# Refining a nanobody against a DUF5830 family protein

The target, a DUF5830 family protein from Halocatena marina: MSDDPIEIGVQLLERLEHAELSLAETIDRLETITTHPATTRAILETAQARGIIERDGATVKPVGGRFLQFQSEVITKDGDFTCRRCGSQLSTGYFMRLEAGEHGPFGSTCIRKVTGRE

The starting nanobody: QVQLQESGGGLVQAGGSLRLSCAASGTISGYSFRGWYRQAPGKQREWVAGISKFGLEFYADFVKGRFTISRDNAKNTVFLQMNSLKPEDTAVYYCNRDPPEDYEDGEPWGKGTQVTVSS

Predicted complex (target, then binder):
Amino acid sequence: MSDDPIEIGVQLLERLEHAELSLAETIDRLETITTHPATTRAILETAQARGIIERDGATVKPVGGRFLQFQSEVITKDGDFTCRRCGSQLSTGYFMRLEAGEHGPFGSTCIRKVTGRE
Amino acid sequence: QVQLQESGGGLVQAGGSLRLSCAASGTISGYSFRGWYRQAPGKQREWVAGISKFGLEFYADFVKGRFTISRDNAKNTVFLQMNSLKPEDTAVYYCNRDPPEDYEDGEPWGKGTQVTVSS
């Protein structure tokens, strides 16, 4: 069985460093996990119910405070990958090690953009 | 370059309906997240509805089931069906492509389409 996309998505949102994102930016990040609208909505609603994000219309505010530790919670793998955010071909993939499972691959720039580490 | 063109506005009595259209021209398709916004005189522009590239729909609380956003990929067009219109819905309505972080677009707003709801 694959990792639970709802729990991966909720944990991704928990680790964001942004003070605020648009709804579009939030959905862009969730769509690196799943292309199924019902699953995307379930992630958003579950994260909100658990107090991980607050949503006001087209604005999303992560509660924050559990930032991803890149040194220990981002792993790299060599291979032939396609970045889940931008679609670029990669020889090195970056993965988030979440409690619910690994999420990736991303390029080094894209994983920083997704998490807000800039 | 993508151009967004709003249409379908007009004068309507309270309780009436209008269907707004947002046609996109250029190479960017209807895959991007698309939004409807409105601005009444002297007020800030406010978000009304959005639809993701995979068809997930979102609405502002004030919509309360009265509006439906939809898309027609063949025509590269997004619609806003507005029912049970109220005088407070009077505004210029704009569609917009919410830019991803990697886009730097200098003209995110069109001319809009006027919606006027009489009491």

Numbering runs sequentially along each chain and follows no antibody scheme. All structures and outcomes here are computed, and none is measured.

The site is mostly helical. Target L23, A24, I27 and L44 form a hydrophobic patch, covered by binder F33 in CDR1, W47 in the framework and F58 in CDR2. Beside it, target E31, T35, P37, T40 and R41 meet other CDR2 residues, while a charged region including target E25, R29, R85 and K113 faces CDR3.

Each step makes substitutions in the template, the best nanobody so far, and is judged against it.

## Step 1: F54S and E57Q

F54S with E57Q is predicted to be harmful. In CDR2, serine trades the ring's packing against target E31 for a hydrogen bond and still touches target T35. Q57 keeps the backbone hydrogen bond to target R41, but binder F33 loses target L23. Reduced packing may be the cost, though the charge lost at position 57 could also matter.

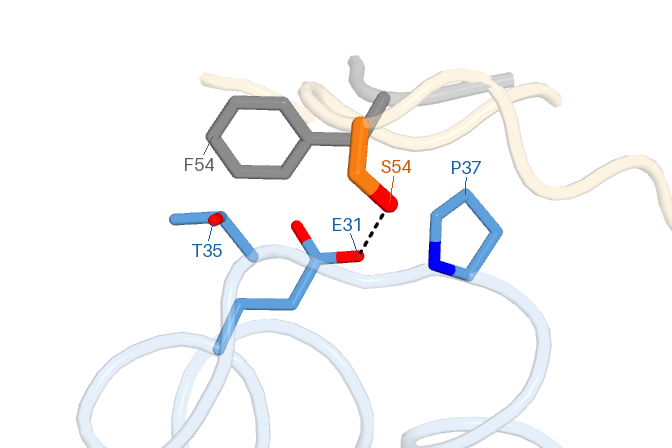
F54S beside target E31, T35 and P37, with the old side chain in gray, the new one in orange and target residues in blue. Throughout, dashed lines are the polar contacts of just the one model drawn; some don't hold up in repeat predictions, and the text doesn't count them.

## Step 2: S52T, F54I and F58V

Together, S52T, F54I and F58V are predicted to be very harmful. In the template, binder S52 hydrogen-bonds to target E31, F54 lies against target E31 and T35, and F58 covers the hydrophobic patch. The variant cannot be placed reliably. Its branched side chains may be unable to cover what the flat rings do.

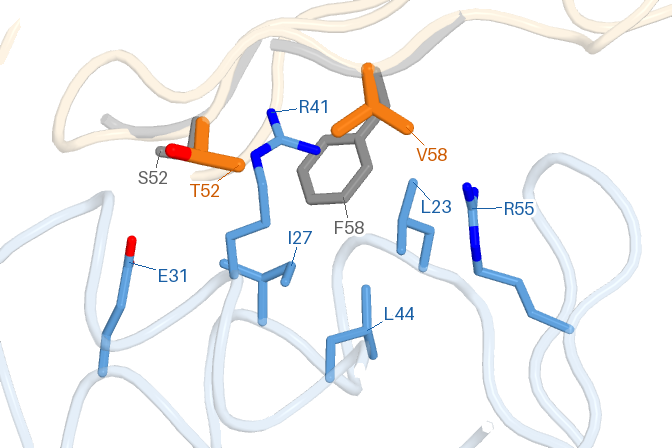
F58V and S52T overlaid on the earlier pose, near target L23, I27, E31 and L44.

## Step 3: F54R and D105R

The prediction for F54R with D105R is harmless but no better, so the template stays. Arginine rests against target E31 and T35 as phenylalanine does, suggesting that a long side chain can stand in for the ring. Position 105, in CDR3, makes no lasting contact with either charge.

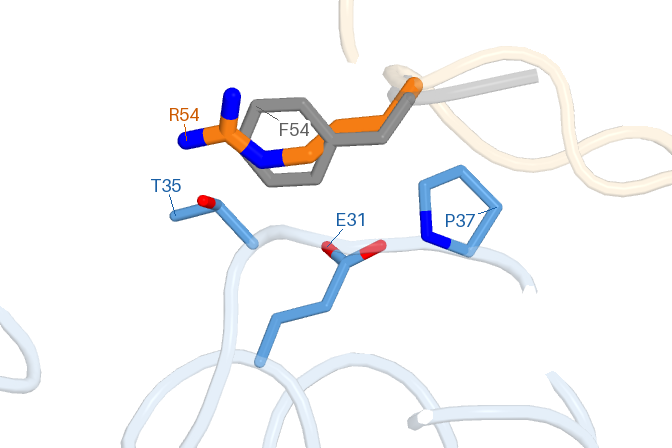
F54R beside target E31, T35 and P37.

## Step 4: F33Y and L56R

Combining F33Y and L56R is predicted to be severely harmful. Binder F33 normally sits on target L23, A24 and I27, and binder L56 on target P37, T40 and R41. No dependable pose emerges. A hydroxyl may be hard to bury in the patch, and arginine may be repelled by target R41.

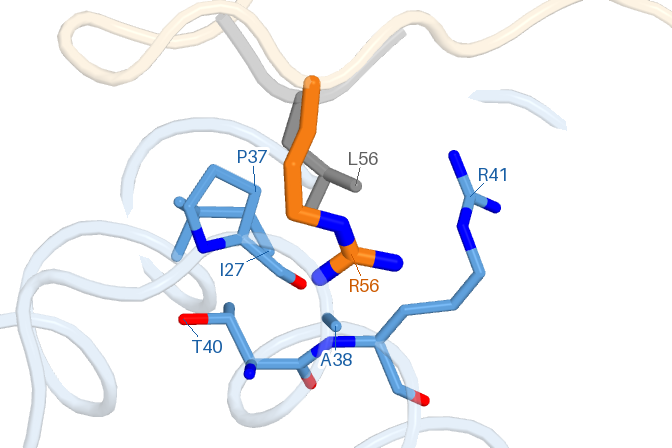
L56R overlaid on the earlier pose, near target P37, T40 and R41.

## Step 5: F33W, S52D and L56I

F33W, S52D and L56I are predicted to do great harm. The new contacts are uncertain, so the old ones must guide the reasoning. Tryptophan may crowd the patch, and aspartate puts a negative charge where serine hydrogen-bonds to acidic target E31. Isoleucine alters the shape facing target P37.

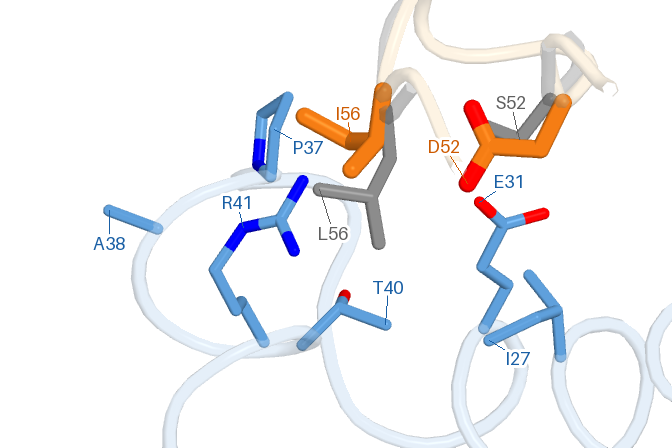
L56I and S52D overlaid on the earlier pose, near target E31, P37, T40 and R41.

## Step 6: Y31R and K53R

Y31R with K53R is predicted to be helpful, and both enter the template. In CDR1, Y31 has no stable partner, whereas R31 lies against target D28 and forms a salt bridge with it. In CDR2, K53 only grazes target E31, whereas R53 forms a salt bridge there.

Pairing with these acidic residues plausibly outweighs bringing binder R31 near the positive target R85. The share of each substitution is unknown.

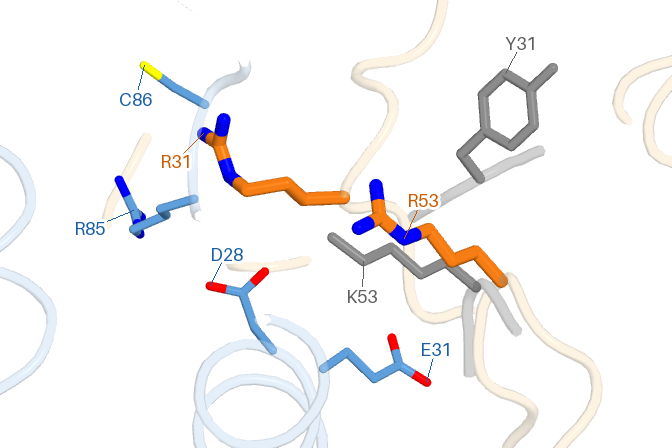
Y31R and K53R with the two binders overlaid, near target D28, E31 and R85.

## Step 7: F54Y, D98E and D105R

As a set, F54Y, D98E and D105R are predicted to be harmless, with no gain to carry forward. Tyrosine preserves the packing against target E31 and T35, and E98 in CDR3 touches target A24 as aspartate does. Binder position 105 again finds no partner.

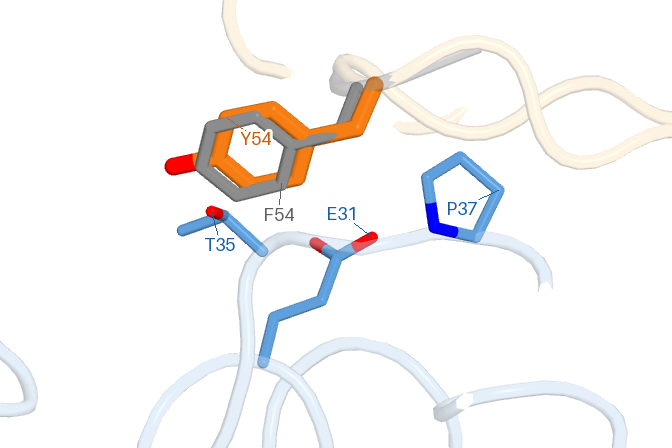
F54Y beside target E31, T35 and P37.

## Step 8: F33L, L56W and D102E

The modelled effect of F33L, L56W and D102E is strongly harmful. Binder L33 gives up target L23 and I27, touching A24 and D28. The bulkier W56 adds target I27 and L44. In CDR3, E102 swaps a salt bridge with target K113 for one with R29 and approaches the acidic E25 and D28.

The nanobody shifts, separating its W47 from target L23 and G57 and breaking the backbone bond from its E57 to target R41. The added contacts apparently cannot make up for a disturbed core.

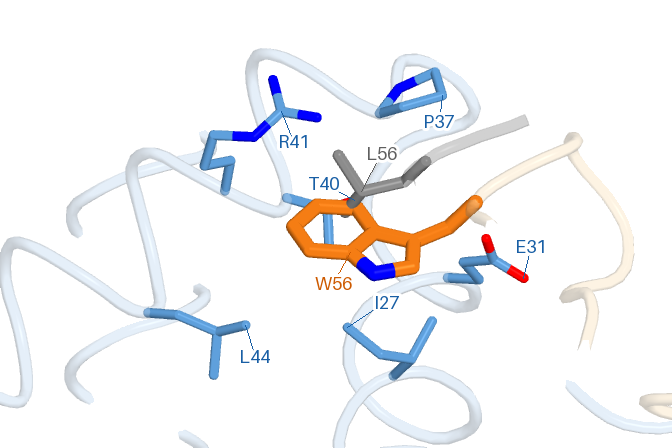
L56W among target I27, P37, T40, R41 and L44.

## Step 9: R31F, L56D and P100R

R31F, L56D and P100R are predicted to be highly harmful, and the variant has no trustworthy placement. Phenylalanine cannot keep the salt bridge to target D28, and aspartate may be costly to bury where leucine meets target P37 and T40. Binder P100 has no lasting contact to lose, though it may stiffen CDR3.

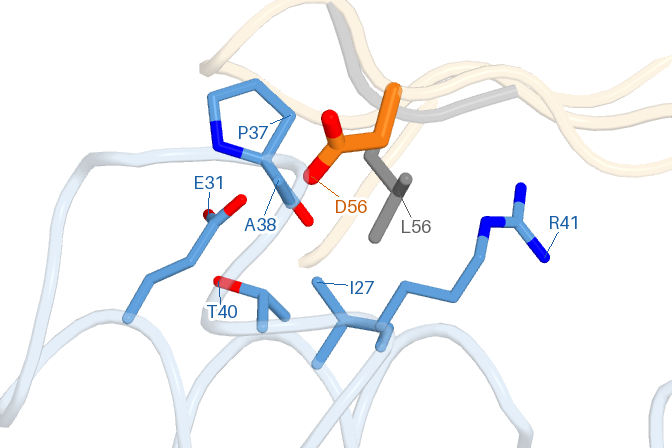
L56D overlaid on the earlier pose, near target P37, T40 and R41.

## Step 10: F54Y and G106A

Pairing F54Y with G106A is predicted to be neutral, and neither is kept. Either ring at position 54 lies against target E31 and T35, while position 106 in CDR3 has no stable contact before or after.

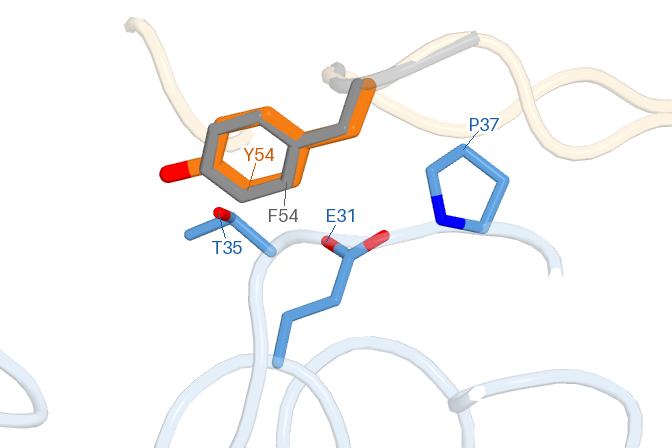
F54Y next to target E31, T35 and P37.

## Step 11: F33A, L56I and P99Q

F33A, L56I and P99Q are computed to be very harmful. Alanine loses the ring's hold on target L23, A24 and I27. Binder I56 trades target R41 for I27, and Q99 in CDR3 meets target D28 where proline only brushes E25.

The nanobody shifts and, despite new hydrogen bonds from its R53, loses the same W47 and E57 contacts as in step 8. Both variants shrink binder F33, which suggests that this ring helps set the pose, although both also alter L56.

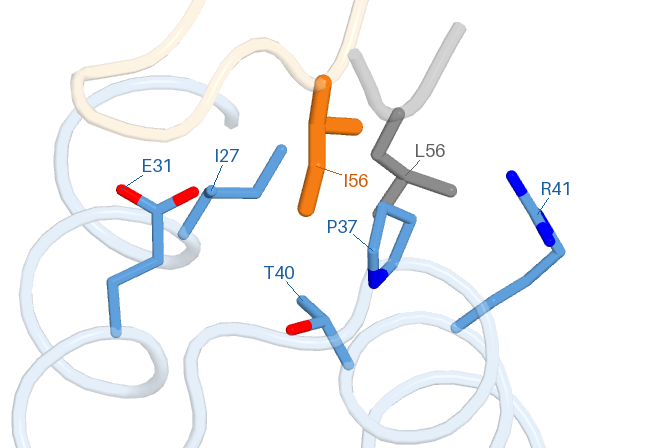
L56I among target I27, P37, T40 and R41.

## Step 12: R34M, F54Y and D98E

The combination of R34M, F54Y and D98E is predicted to be helpful and becomes the template. Position 34, in CDR1, has no stable target contact as either residue. Binder Y54 now reaches target P37 as well as E31 and T35, while E98 only skims target A24.

CDR3 contacts rearrange. Binder P100 and D102 gain backbone hydrogen bonds to target R29 and E25, respectively, and binder E101 escapes the like charge of E25. In exchange, D102 nears that charge and loses its salt bridge to target R85, and binder S52 loses its bond to target E31.

F54Y and D98E bring no gain alongside D105R in step 7, so R34M may act indirectly by letting CDR3 settle differently. It is not tested alone, however.

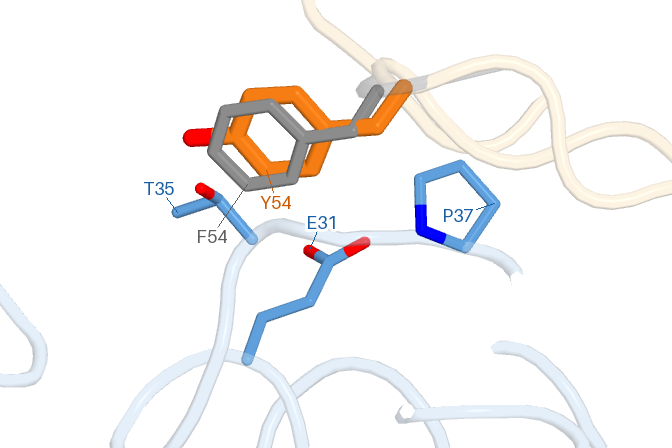
F54Y with target E31, T35 and P37.

## Step 13: Y54R and P100V

Y54R with P100V is predicted to be harmless, though no improvement. Arginine retains only target T35. Valine grazes target A24 and E25, giving up proline's packing on target D28 and backbone bond to R29. Binder D102 also loses its backbone bond to target E25, so these bonds alone seem unlikely to explain the previous gain.

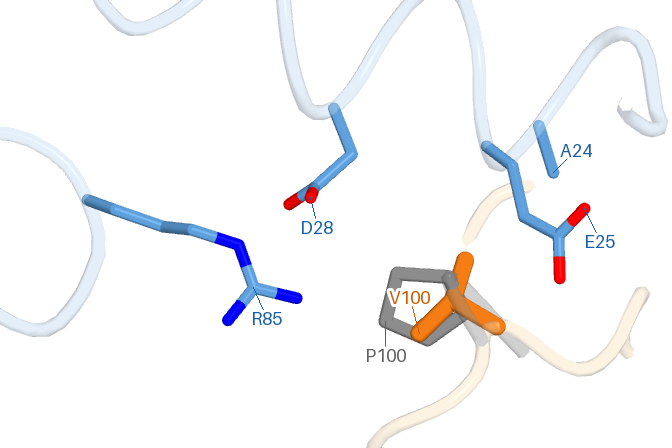
P100V near target A24, E25, D28 and R85.

## Step 14: L56K and F58Y

Substituting L56K and F58Y is predicted to be severely harmful, leaving no credible pose. In the template, binder F58 contacts target L23, I27, L44 and R55, a largely nonpolar setting that may not accommodate a hydroxyl. Lysine at position 56 would bring positive charge toward target R41. Either could be responsible.

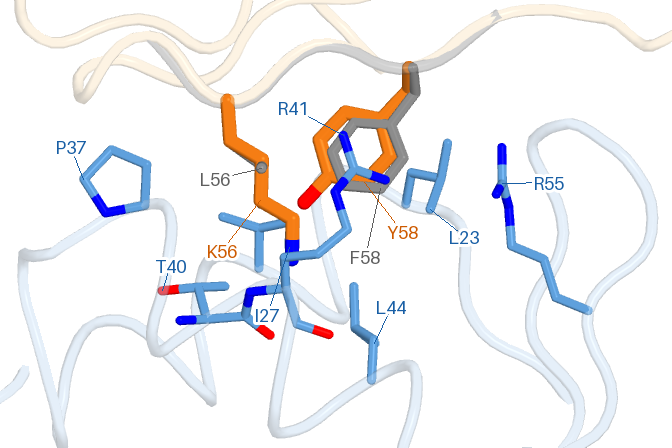
F58Y and L56K overlaid on the earlier pose, near target L23, I27, R41 and L44.

## Step 15: R53Y and Y103R

R53Y and Y103R are predicted to make little difference and are not adopted. In this template binder R53 only brushes target E31, so a tyrosine with no partner gives up little. In CDR3, R103 loses the packing and hydrogen bond of Y103 with target K113. The contacts do not explain why that loss is tolerated.

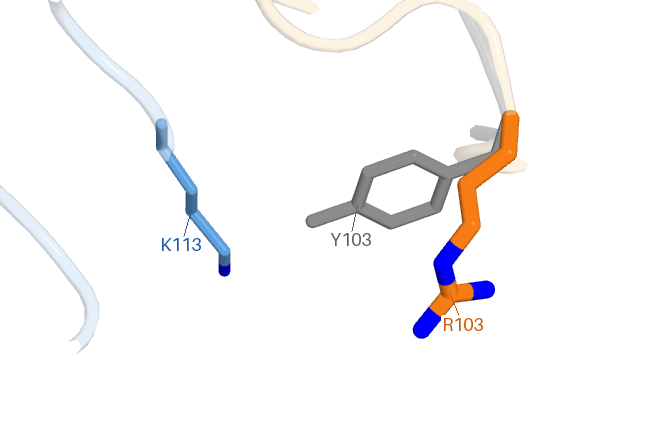
Y103R beside target K113.

## Step 16: P100T and E101D

P100T plus E101D is expected to be harmless, leaving the template as it is. Threonine contacts target A24 and E25 in place of D28 and R29. The shorter D101 keeps the salt bridges to target R29 and R85. Binder D102 gains salt bridges to target R85 and K113, while it and binder Y103 lose hydrogen bonds. CDR3 seems to have several comparable arrangements.

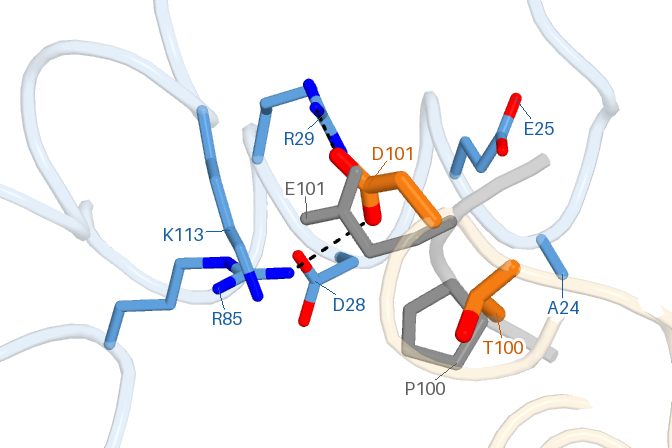
E101D and P100T near target A24, E25, D28, R29 and R85.

## Step 17: Y54M and L56A

Y54M and L56A are predicted to be harmless, but earn no place in the template. Methionine still covers target E31 and T35, and alanine keeps target P37 and T40 while losing R41. Binder E57 loses its backbone bond to target R41, but binder F58 now touches that residue and binder S52 regains target E31. Leucine's full bulk thus appears dispensable here.

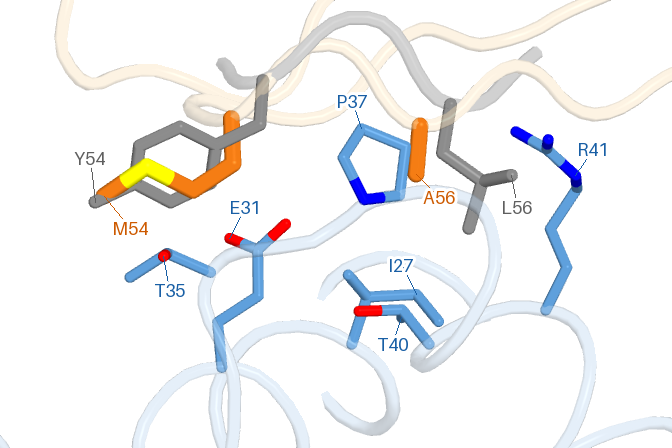
L56A and Y54M near target E31, T35, P37, T40 and R41.

## Step 18: Y54V, F58Y and Y103A

For Y54V, F58Y and Y103A, the predicted effect is very harmful, and the pose is unresolved. Valine removes the ring lying on target E31, T35 and P37, and alanine the one on target K113. Both positions tolerate other replacements, so suspicion falls on F58Y in the hydrophobic patch, shared with step 14 but never isolated.

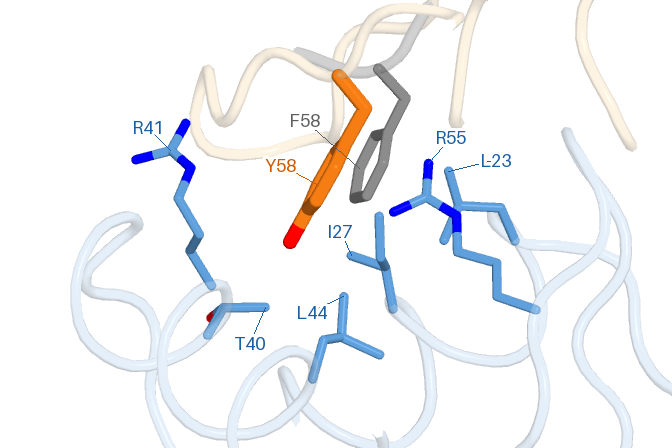
F58Y overlaid on the earlier pose, near target L23, I27, L44 and R55.

## Step 19: F33N, L56G and Y103W

F33N, L56G and Y103W are predicted to be strongly harmful. With no reliable pose, the reasons remain tentative. Asparagine offers a small polar group to target L23, A24 and I27, glycine removes the side chain facing target P37 and T40, and tryptophan may fit differently against target K113.

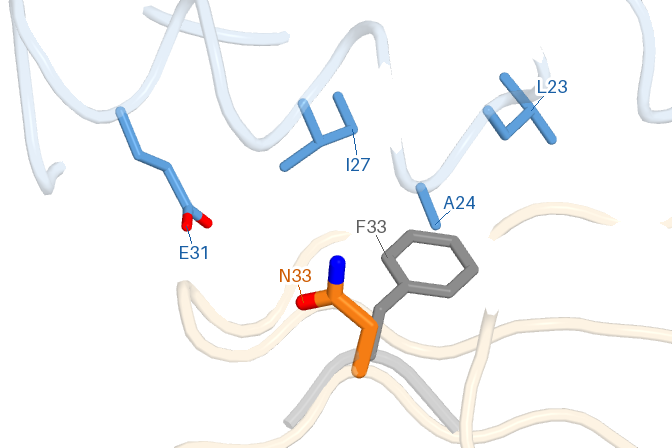
F33N overlaid on the earlier pose, near target L23, A24 and I27.

## The final design

The best design comes from step 12 and carries Y31R, R34M, K53R, F54Y and D98E. It is predicted to be far better than the start, and its interface is modelled with confidence.

Its sequence: QVQLQESGGGLVQAGGSLRLSCAASGTISGRSFMGWYRQAPGKQREWVAGISRYGLEFYADFVKGRFTISRDNAKNTVFLQMNSLKPEDTAVYYCNREPPEDYEDGEPWGKGTQVTVSS

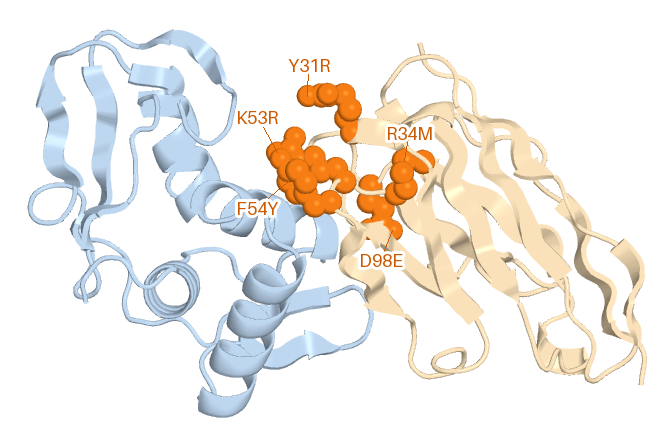
The final complex, with the target in pale blue, the binder in pale orange and side chains that differ from the start as orange spheres.

## What this target wants

The predictions favor phenylalanine at binder positions 33 and 58, covering target L23, A24, I27 and L44 alongside the binder's unvaried W47. Every variant that changes either ring fares far worse, even with tyrosine, though each also carries other substitutions.

At binder position 56, facing target P37, T40 and R41, they favor leucine and tolerate alanine. Charged residues, glycine, isoleucine and tryptophan appear there only in much poorer combinations. Position 54 is more permissive: phenylalanine, tyrosine, methionine and arginine all serve, while variants with serine, valine or isoleucine fare worse.

Around this core, the predictions favor complementary charge. Arginines at binder positions 31 and 53 help as a pair near target D28 and E31, and an acidic residue at 101 pairs with target R29 and R85. Methionine at binder position 34 is favored in company with Y54 and E98. CDR3 accepts considerable variation, so the main things to avoid are changing F33 or F58 and putting charge at position 56.